# Designing a minibinder for a Pseudomonas thioredoxin surface

The most distinctive residue at this site is a tryptophan just ahead of the cysteine pair typical of thioredoxins. The target is a thioredoxin family protein from Pseudomonas qingdaonensis, possibly a single domain of it.

Target sequence: VSAWQTVNTPAALDGLLAEARAAGQPLLLDWYADWCISCKVIKHDVLGDPAVQAQLQGYRLVRFDITESNAEQRALLDRYQLFGPPGFLVFAANGSEKTDSRVIGEVKAGEFAEHLARIRSEVGL

The starting 94-residue minibinder: MKDIRKLRKTLRKLARLAEKYGIEDEDELLDYDYEDLFDDFKDLKDLRFTAASLYQKVKREVRPSKKLKRIKKRFQRLDQLIERAYYRRMRRRR

Co-folded model of the target and the binder:
């Protein structure tokens, strides 16, 4: 079972990104909020799926919790040019974001597993 | 009490935008003028997070009640409708 590190400030997220880059570890960033129905469905049905779990191996798993929706969190959305949760952003082992590999909005477990499988070599797995 | 009033007003604006564009299924979005919808999505983002922030404040300030539970459900449902409409549009543009 893969463990997610949850943060809710831009500084904490930037720290985890820097740590993953230093370790040469690709990072998967999950945009989440308690009020987001789709996020809860994804957390339960998609991230719990065995095929998805297999593909998550090797990633640093980080969840950004935007439940409070305060000013600094909203500014972070603007920095990443995001509408909001739900969404997965992918960072390669060298620390760069693979913006063409974002999974934005609702996604099914099979679709997500296939997506992760397709991008493995690109992120350094 | 002021935050509850603001939250209701924000949810009313969200509901009007959702209703204007018929964001209950994918096919209804195909009939709208994309330029108008695109401008409204910038407003939708601001309203989405304004509602979320207000709801967090209200939740901390007000005792649990059936009224608060109903407001929560409306917020979450409207948020999901808007989320689906936005992301369906983004997929089609790619």

All structures and binding effects here come from computation, not experiment.

The binder meets the target through its third and fourth helices. The tryptophan, target Trp35, sits in a loop, as do target Phe83 to Pro86, while target Arg74, Leu77 and Asp78 lie on a helix. Each trial mutates the current lead, initially the starting design, and is compared with it.

## The charged edges

In this binder, Arg84Lys is predicted to leave binding about the same. Arg84, on helix 4, packs against target Glu106 and forms a salt bridge with it. Lysine keeps the charge but makes no lasting contact, which suggests that this ion pair contributes little. The lead keeps its arginine.

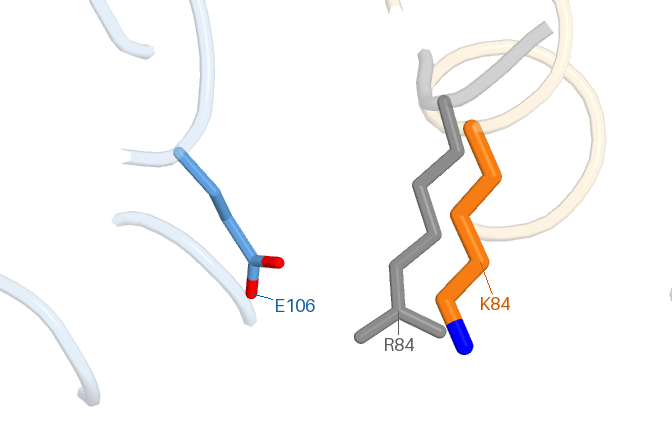
Arg84Lys beside target Glu106, with the old side chain in gray, the new one in orange and target residues in blue. Here and below, any dashes link polar atoms that lie close in one sampled model; the text follows the consensus of the predictions, so the two can differ.

With Asp46Val, the binder is expected to hold the target about as tightly. Asp46, on helix 3, hydrogen bonds through its backbone to target Arg74, whereas valine only grazes that residue. The bond seems dispensable, but nothing is gained and the mutation is not kept.

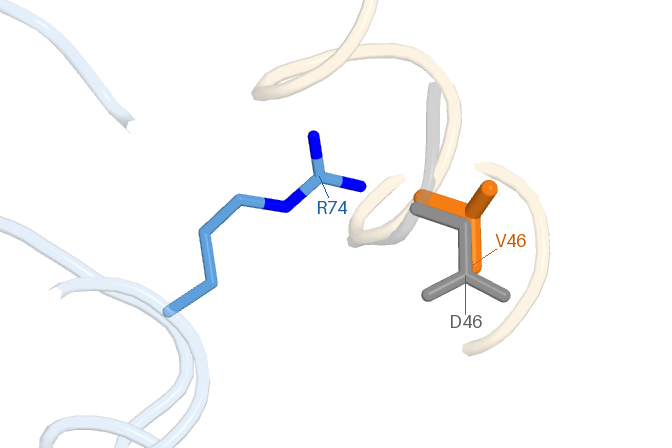
Asp46Val next to target Arg74.

## The faces of the two helices

A first look at Phe49Ala/Arg60Tyr, both on helix 3, shows predicted binding falling sharply. Phe49 nestles among target Trp35, Ile66, Ser69, Arg74, Leu77, Gly84 and Pro85, but alanine reaches only Arg74. Tyr60 gives up the salt bridge to target Glu68, and binder Lys45 and Asp46 also lose contacts. Emptying a largely hydrophobic pocket is the likelier cause, though the pair prevents a firm assignment. Neither is kept.

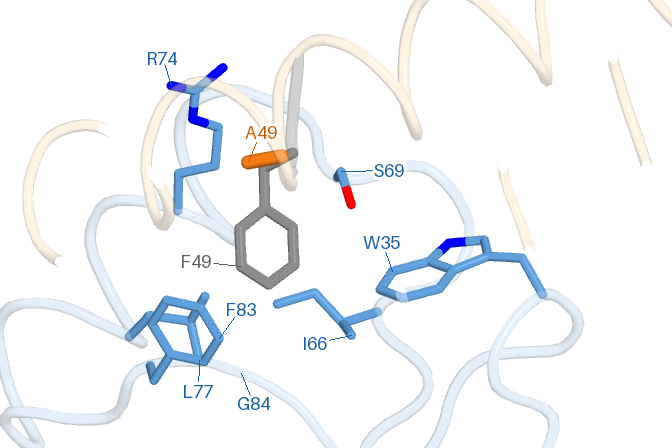
Phe49Ala among target Trp35, Ile66, Ser69, Arg74, Leu77, Phe83 and Gly84.

Arg48Tyr comes out as strongly affinity-reducing in the prediction and is dropped. Arg48, on helix 3, lies against target Trp35 and Phe83 and hydrogen bonds to the backbone of target Pro85. With tyrosine, the binder cannot be placed reliably. A rigid ring probably cannot imitate a flexible chain that packs along its length and donates a hydrogen bond at its tip.

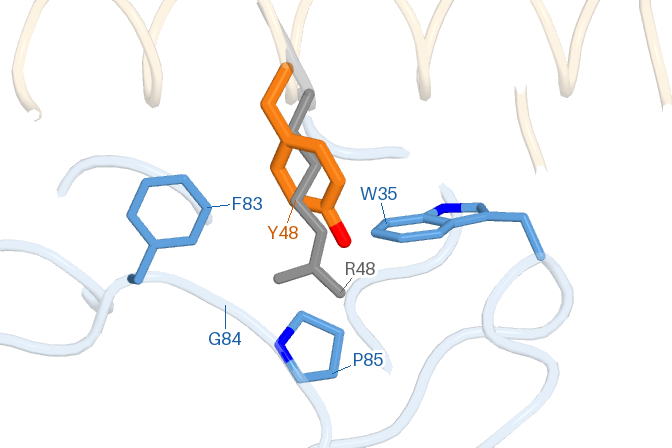
Arg48Tyr with target Trp35, Phe83, Gly84 and Pro85.

Our model estimates that Phe75Tyr/Tyr86Phe greatly weakens binding, so the lead stands. These helix 4 mutations add a hydroxyl at one position and remove it at another. The rings still touch target Trp35 and Phe83, respectively, and the only lost contact is between binder Gln56 and target Glu68. That hardly explains so large a drop.

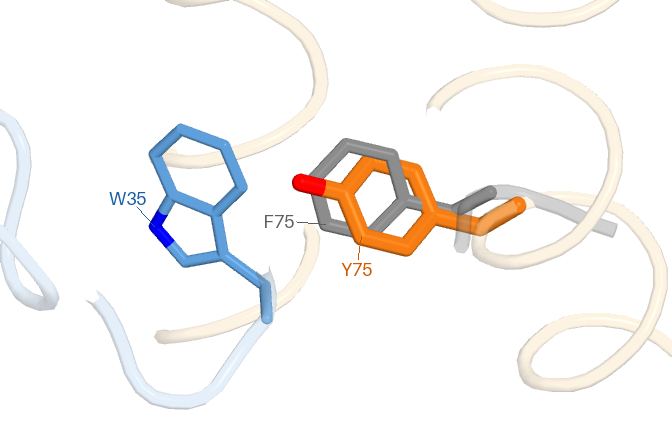
Phe75Tyr against target Trp35.

In this binder, Lys45Arg/Ser53Pro reduces predicted binding and is set aside. On helix 3, Arg45 reproduces the lysine's packing on target Leu77 and Phe83, its salt bridge to Asp78 and its hydrogen bond to the Leu82 backbone. Pro53 still touches target Ser69. New packing appears on target Trp35 and Phe83, but binder Gln56 and Arg60 let go of target Glu68, and binder Asp46 loses its hydrogen bond. Proline may distort the helix, although either mutation could contribute.

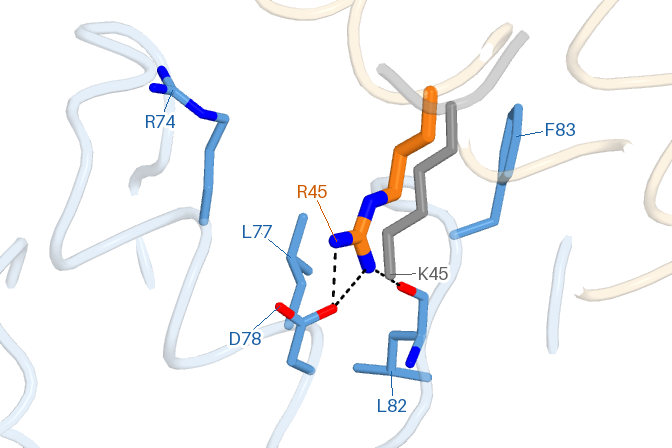
Lys45Arg with target Arg74, Leu77, Asp78, Leu82 and Phe83.

With Glu83Tyr/Arg94Lys, the modelled binder holds on about as tightly as before. Binder Glu83, on helix 4, hydrogen bonds to target Ser38 and packs on Pro86, but sits near the like-charged Glu106. Tyrosine trades the bond and the repulsion for packing on target Phe83, which binder Tyr87 stops touching, while binder Arg48 gains a bond to that residue's backbone. These effects may cancel. Position 94, at the binder's tail, makes no stable contact either way, and the lead is unchanged.

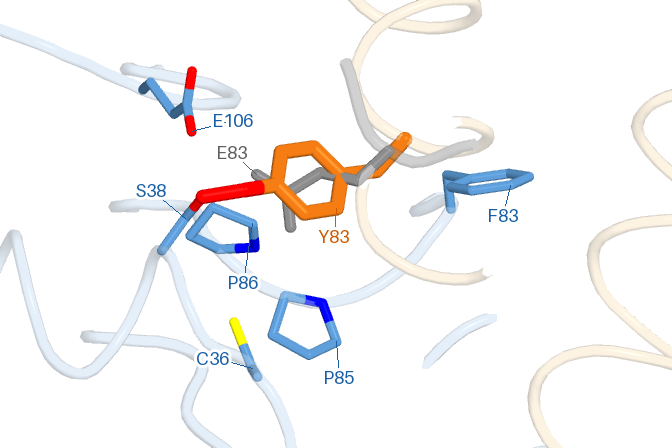
Glu83Tyr near target Cys36, Ser38, Phe83, Pro85, Pro86 and Glu106.

## Around the target's tryptophan

At a glance, Gln56Lys/Asp79Ala hurts computed binding badly. Lys56, on helix 3, keeps the glutamine's packing on target Thr67 and Glu68 and adds a salt bridge to Glu68. Ala79, on helix 4, still touches target Trp35. However, binder Arg48 switches its hydrogen bond from the backbone of target Pro85 to that of Phe83, and binder Lys45 and Asp46 lose contacts. Helix 3 may be seated less well, and the new salt bridge does not rescue the pair, which is discarded.

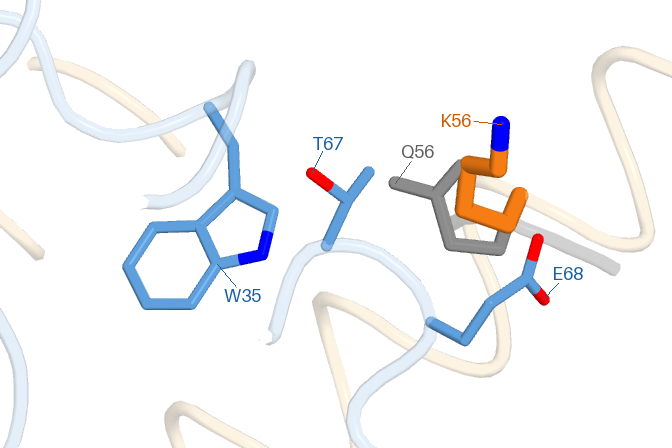
Gln56Lys with target Trp35, Thr67 and Glu68.

Ala52Leu is predicted to be strongly affinity-reducing and goes no further. Ala52, on helix 3, rests its methyl group directly on target Trp35, and the leucine variant has no dependable bound arrangement. The simplest inference is that the indole ring leaves no room for a larger side chain, even a hydrophobic one.

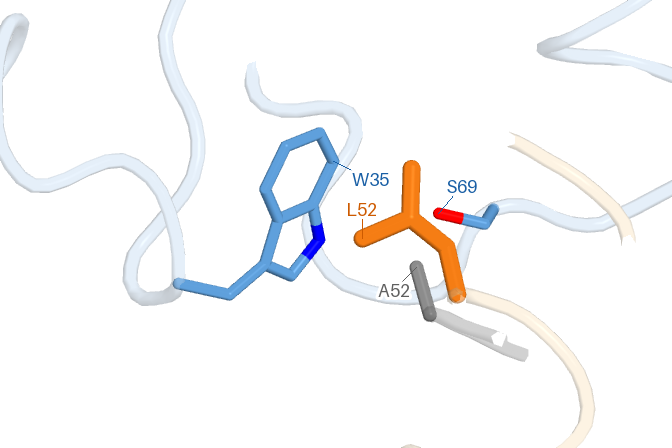
Ala52Leu beside target Trp35 and Ser69.

## Helix 4 and the neighbouring target loops

Our model estimates that Tyr86Arg/Arg91Met diminishes binding, so both are left behind. Arginine still packs on target Phe83, and neither residue at binder position 91 holds a lasting contact. The change shows next door, where binder Tyr87 loses its packing on target Phe83 and its hydrogen bond to the Gly84 backbone. Disturbing that tyrosine may account for the decline.

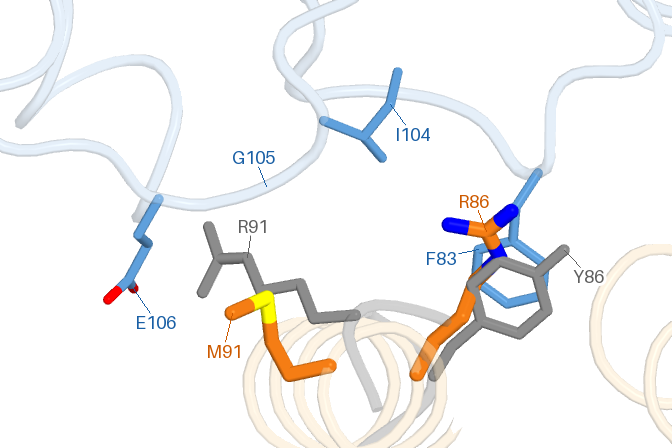
Tyr86Arg and Arg91Met with target Phe83, Ile104, Gly105 and Glu106.

In this binder, Gln76Asp/Glu83Asn is expected to weaken binding. Gln76 spans target Trp35 and Ile37, while the shorter aspartate reaches only Ile37. Asn83 merely brushes target Ser38, Phe83, Pro85 and Pro86, and binder Tyr87 slips off target Phe83. Shortening both side chains plausibly leaves this face underpacked, and the pair is not adopted.

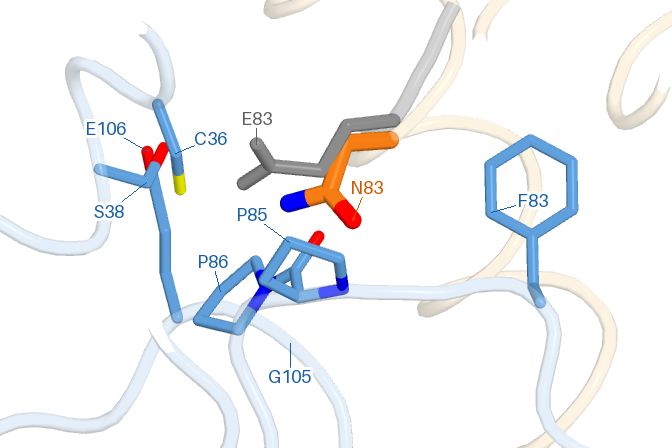
Glu83Asn near target Cys36, Ser38, Phe83, Pro85, Pro86, Gly105 and Glu106.

With Arg84Met, predicted binding is about as tight as the lead's, which stays in place. Methionine has no persistent contact with target Glu106, while binder Leu44 picks up packing on target Phe83. Together with the lysine result, this suggests that the salt bridge is optional, perhaps because water competes for both charges.

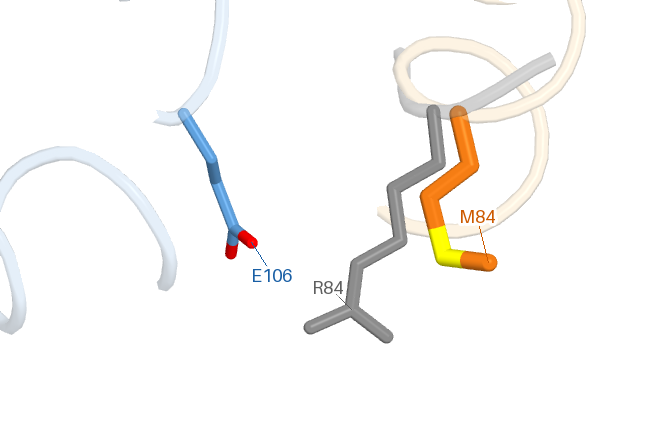
Arg84Met next to target Glu106.

## The surfaces beside the target's aromatic rings

A quick check of Lys45Val/Ala52Thr shows a large predicted loss of binding, and the pair is rejected. No credible complex emerges, so there are no new contacts to inspect. Valine cannot make the lysine's bonds to target Asp78 and Leu82, and threonine may crowd target Trp35, as leucine seems to. Either could be enough.

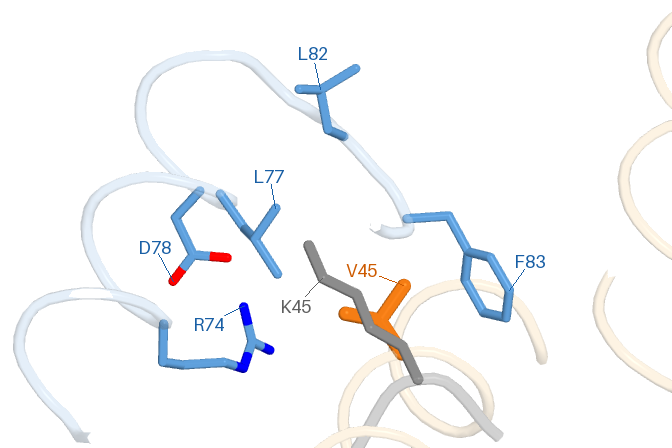
Lys45Val with target Arg74, Leu77, Asp78, Leu82 and Phe83.

Gln76Tyr/Gln80Tyr rates as affinity-enhancing in the prediction and becomes the current lead. The partners are unchanged: position 76 packs on target Trp35 and Ile37, and position 80 on Ile37. Aromatic rings probably cover this hydrophobic patch better than amides do, although neither tyrosine is tested alone. Binder Arg84 stops packing on target Glu106, at no evident cost.

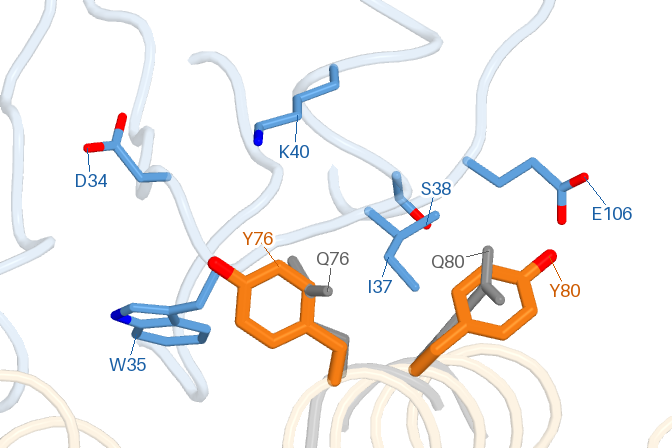
Gln76Tyr and Gln80Tyr with target Asp34, Trp35, Ile37, Ser38, Lys40 and Glu106.

Our model estimates that Tyr86Val boosts binding, and it joins the two new tyrosines in the current lead. Valine still packs on target Phe83, and binder Tyr87 gains a hydrogen bond to the backbone of target Pro85. A compact hydrophobic residue may let its neighbour settle against the loop. That would fit the poorer showing of the bulkier phenylalanine and arginine here, though both came with a second mutation.

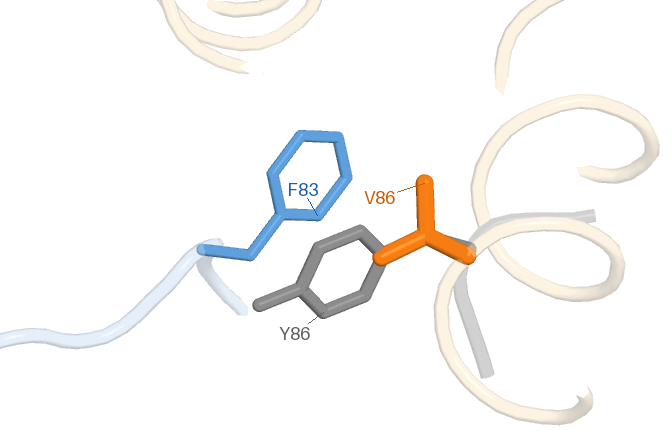
Tyr86Val against target Phe83.

In this binder, Phe75Tyr on its own lowers predicted binding and is not retained. The ring still packs on target Trp35, but binder Arg48 loses the hydrogen bond to the target Phe83 backbone that it makes in the current lead. The added hydroxyl may be hard to accommodate and disturb nearby packing. It could also explain part of the earlier drop with Phe75Tyr/Tyr86Phe.

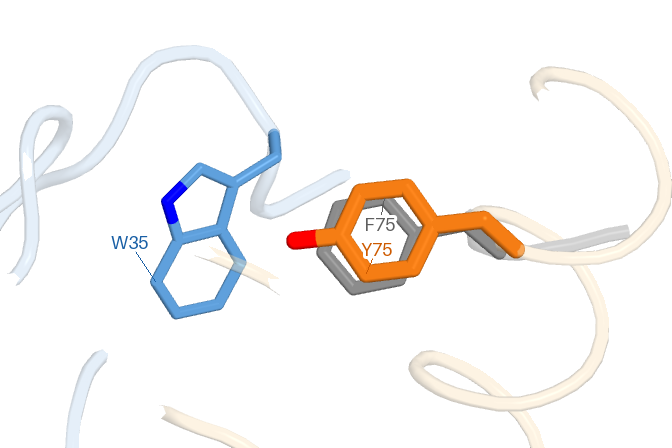
Phe75Tyr beside target Trp35.

## Helix 3 against the target's helix

With Lys45Arg alone, the binder is predicted to grip the target less tightly, so lysine stays. Arginine again keeps the contacts with target Leu77, Asp78, Leu82 and Phe83. The only new feature is that binder Glu83 is back near the like-charged target Glu106. The contacts offer little explanation, though the broader guanidinium group may fit less neatly.

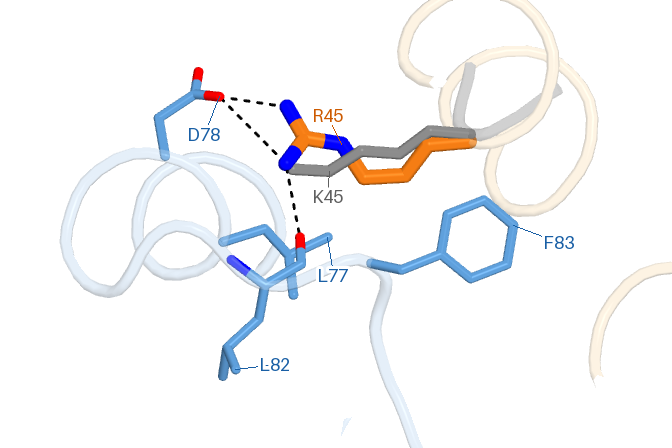
Lys45Arg with target Leu77, Asp78, Leu82 and Phe83.

On first inspection, Lys45Arg/Phe49Leu severely hurts modelled binding and is not taken up. Arg45 keeps the usual partners. Leu49 touches target Trp35, Ser69 and Arg74 but no longer reaches Ile66, Leu77, Gly84 or Pro85. Binder Ser53 and Gln56 find new contacts, while binder Arg48 loses a hydrogen bond and Tyr80 leaves target Ile37. The drop exceeds that of Lys45Arg alone, suggesting that leucine, like alanine, underfills the pocket.

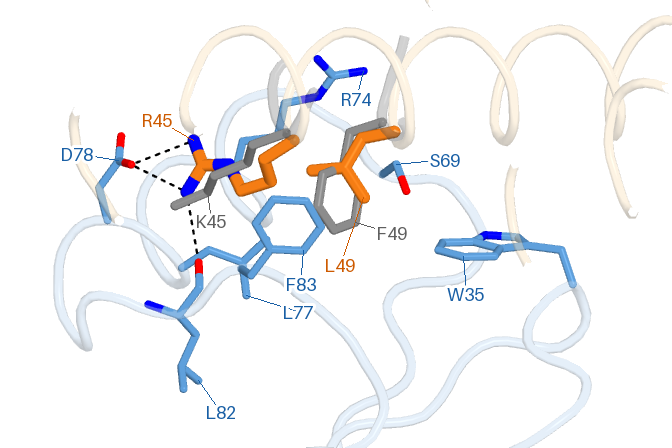
Phe49Leu and Lys45Arg with target Trp35, Ser69, Arg74, Leu77, Asp78, Leu82 and Phe83.

## What this target wants from a binder

The best design carries Gln76Tyr/Gln80Tyr/Tyr86Val. It is predicted to bind far better than the starting design, with a confidently modelled interface.

Final sequence: MKDIRKLRKTLRKLARLAEKYGIEDEDELLDYDYEDLFDDFKDLKDLRFTAASLYQKVKREVRPSKKLKRIKKRFYRLDYLIERAVYRRMRRRR

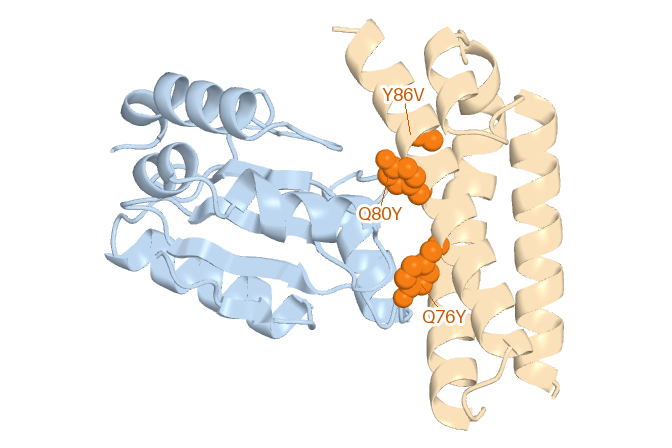
The whole final complex, with the target in pale blue, the binder in pale orange and side chains that differ from the start as orange spheres.

On binder helix 3, the predictions favor phenylalanine at 49 to fill the pocket between target Trp35 and Leu77, and a small alanine at 52 against the tryptophan. They favor arginine at 48, bridging the target's aromatic rings and bonding to the loop backbone, and lysine at 45, reaching target Asp78 and Leu82.

On helix 4, they favor phenylalanine at 75, the tyrosine pair at 76 and 80 over target Trp35 and Ile37, and a compact valine at 86 against target Phe83. Binder Tyr87 is never mutated, but its hydrogen bonds to the target backbone look worth preserving. Binder positions 46 and 84 appear tolerant.

The predictions argue against extra bulk at 52, a smaller residue at 49, tyrosine at 48 or 75, and arginine at 45. On weaker evidence from paired mutations, they also discourage proline at 53 and shorter side chains at 76 and 83. Overall, they favor a close fit around target Trp35 and Phe83 over salt bridges at the rim.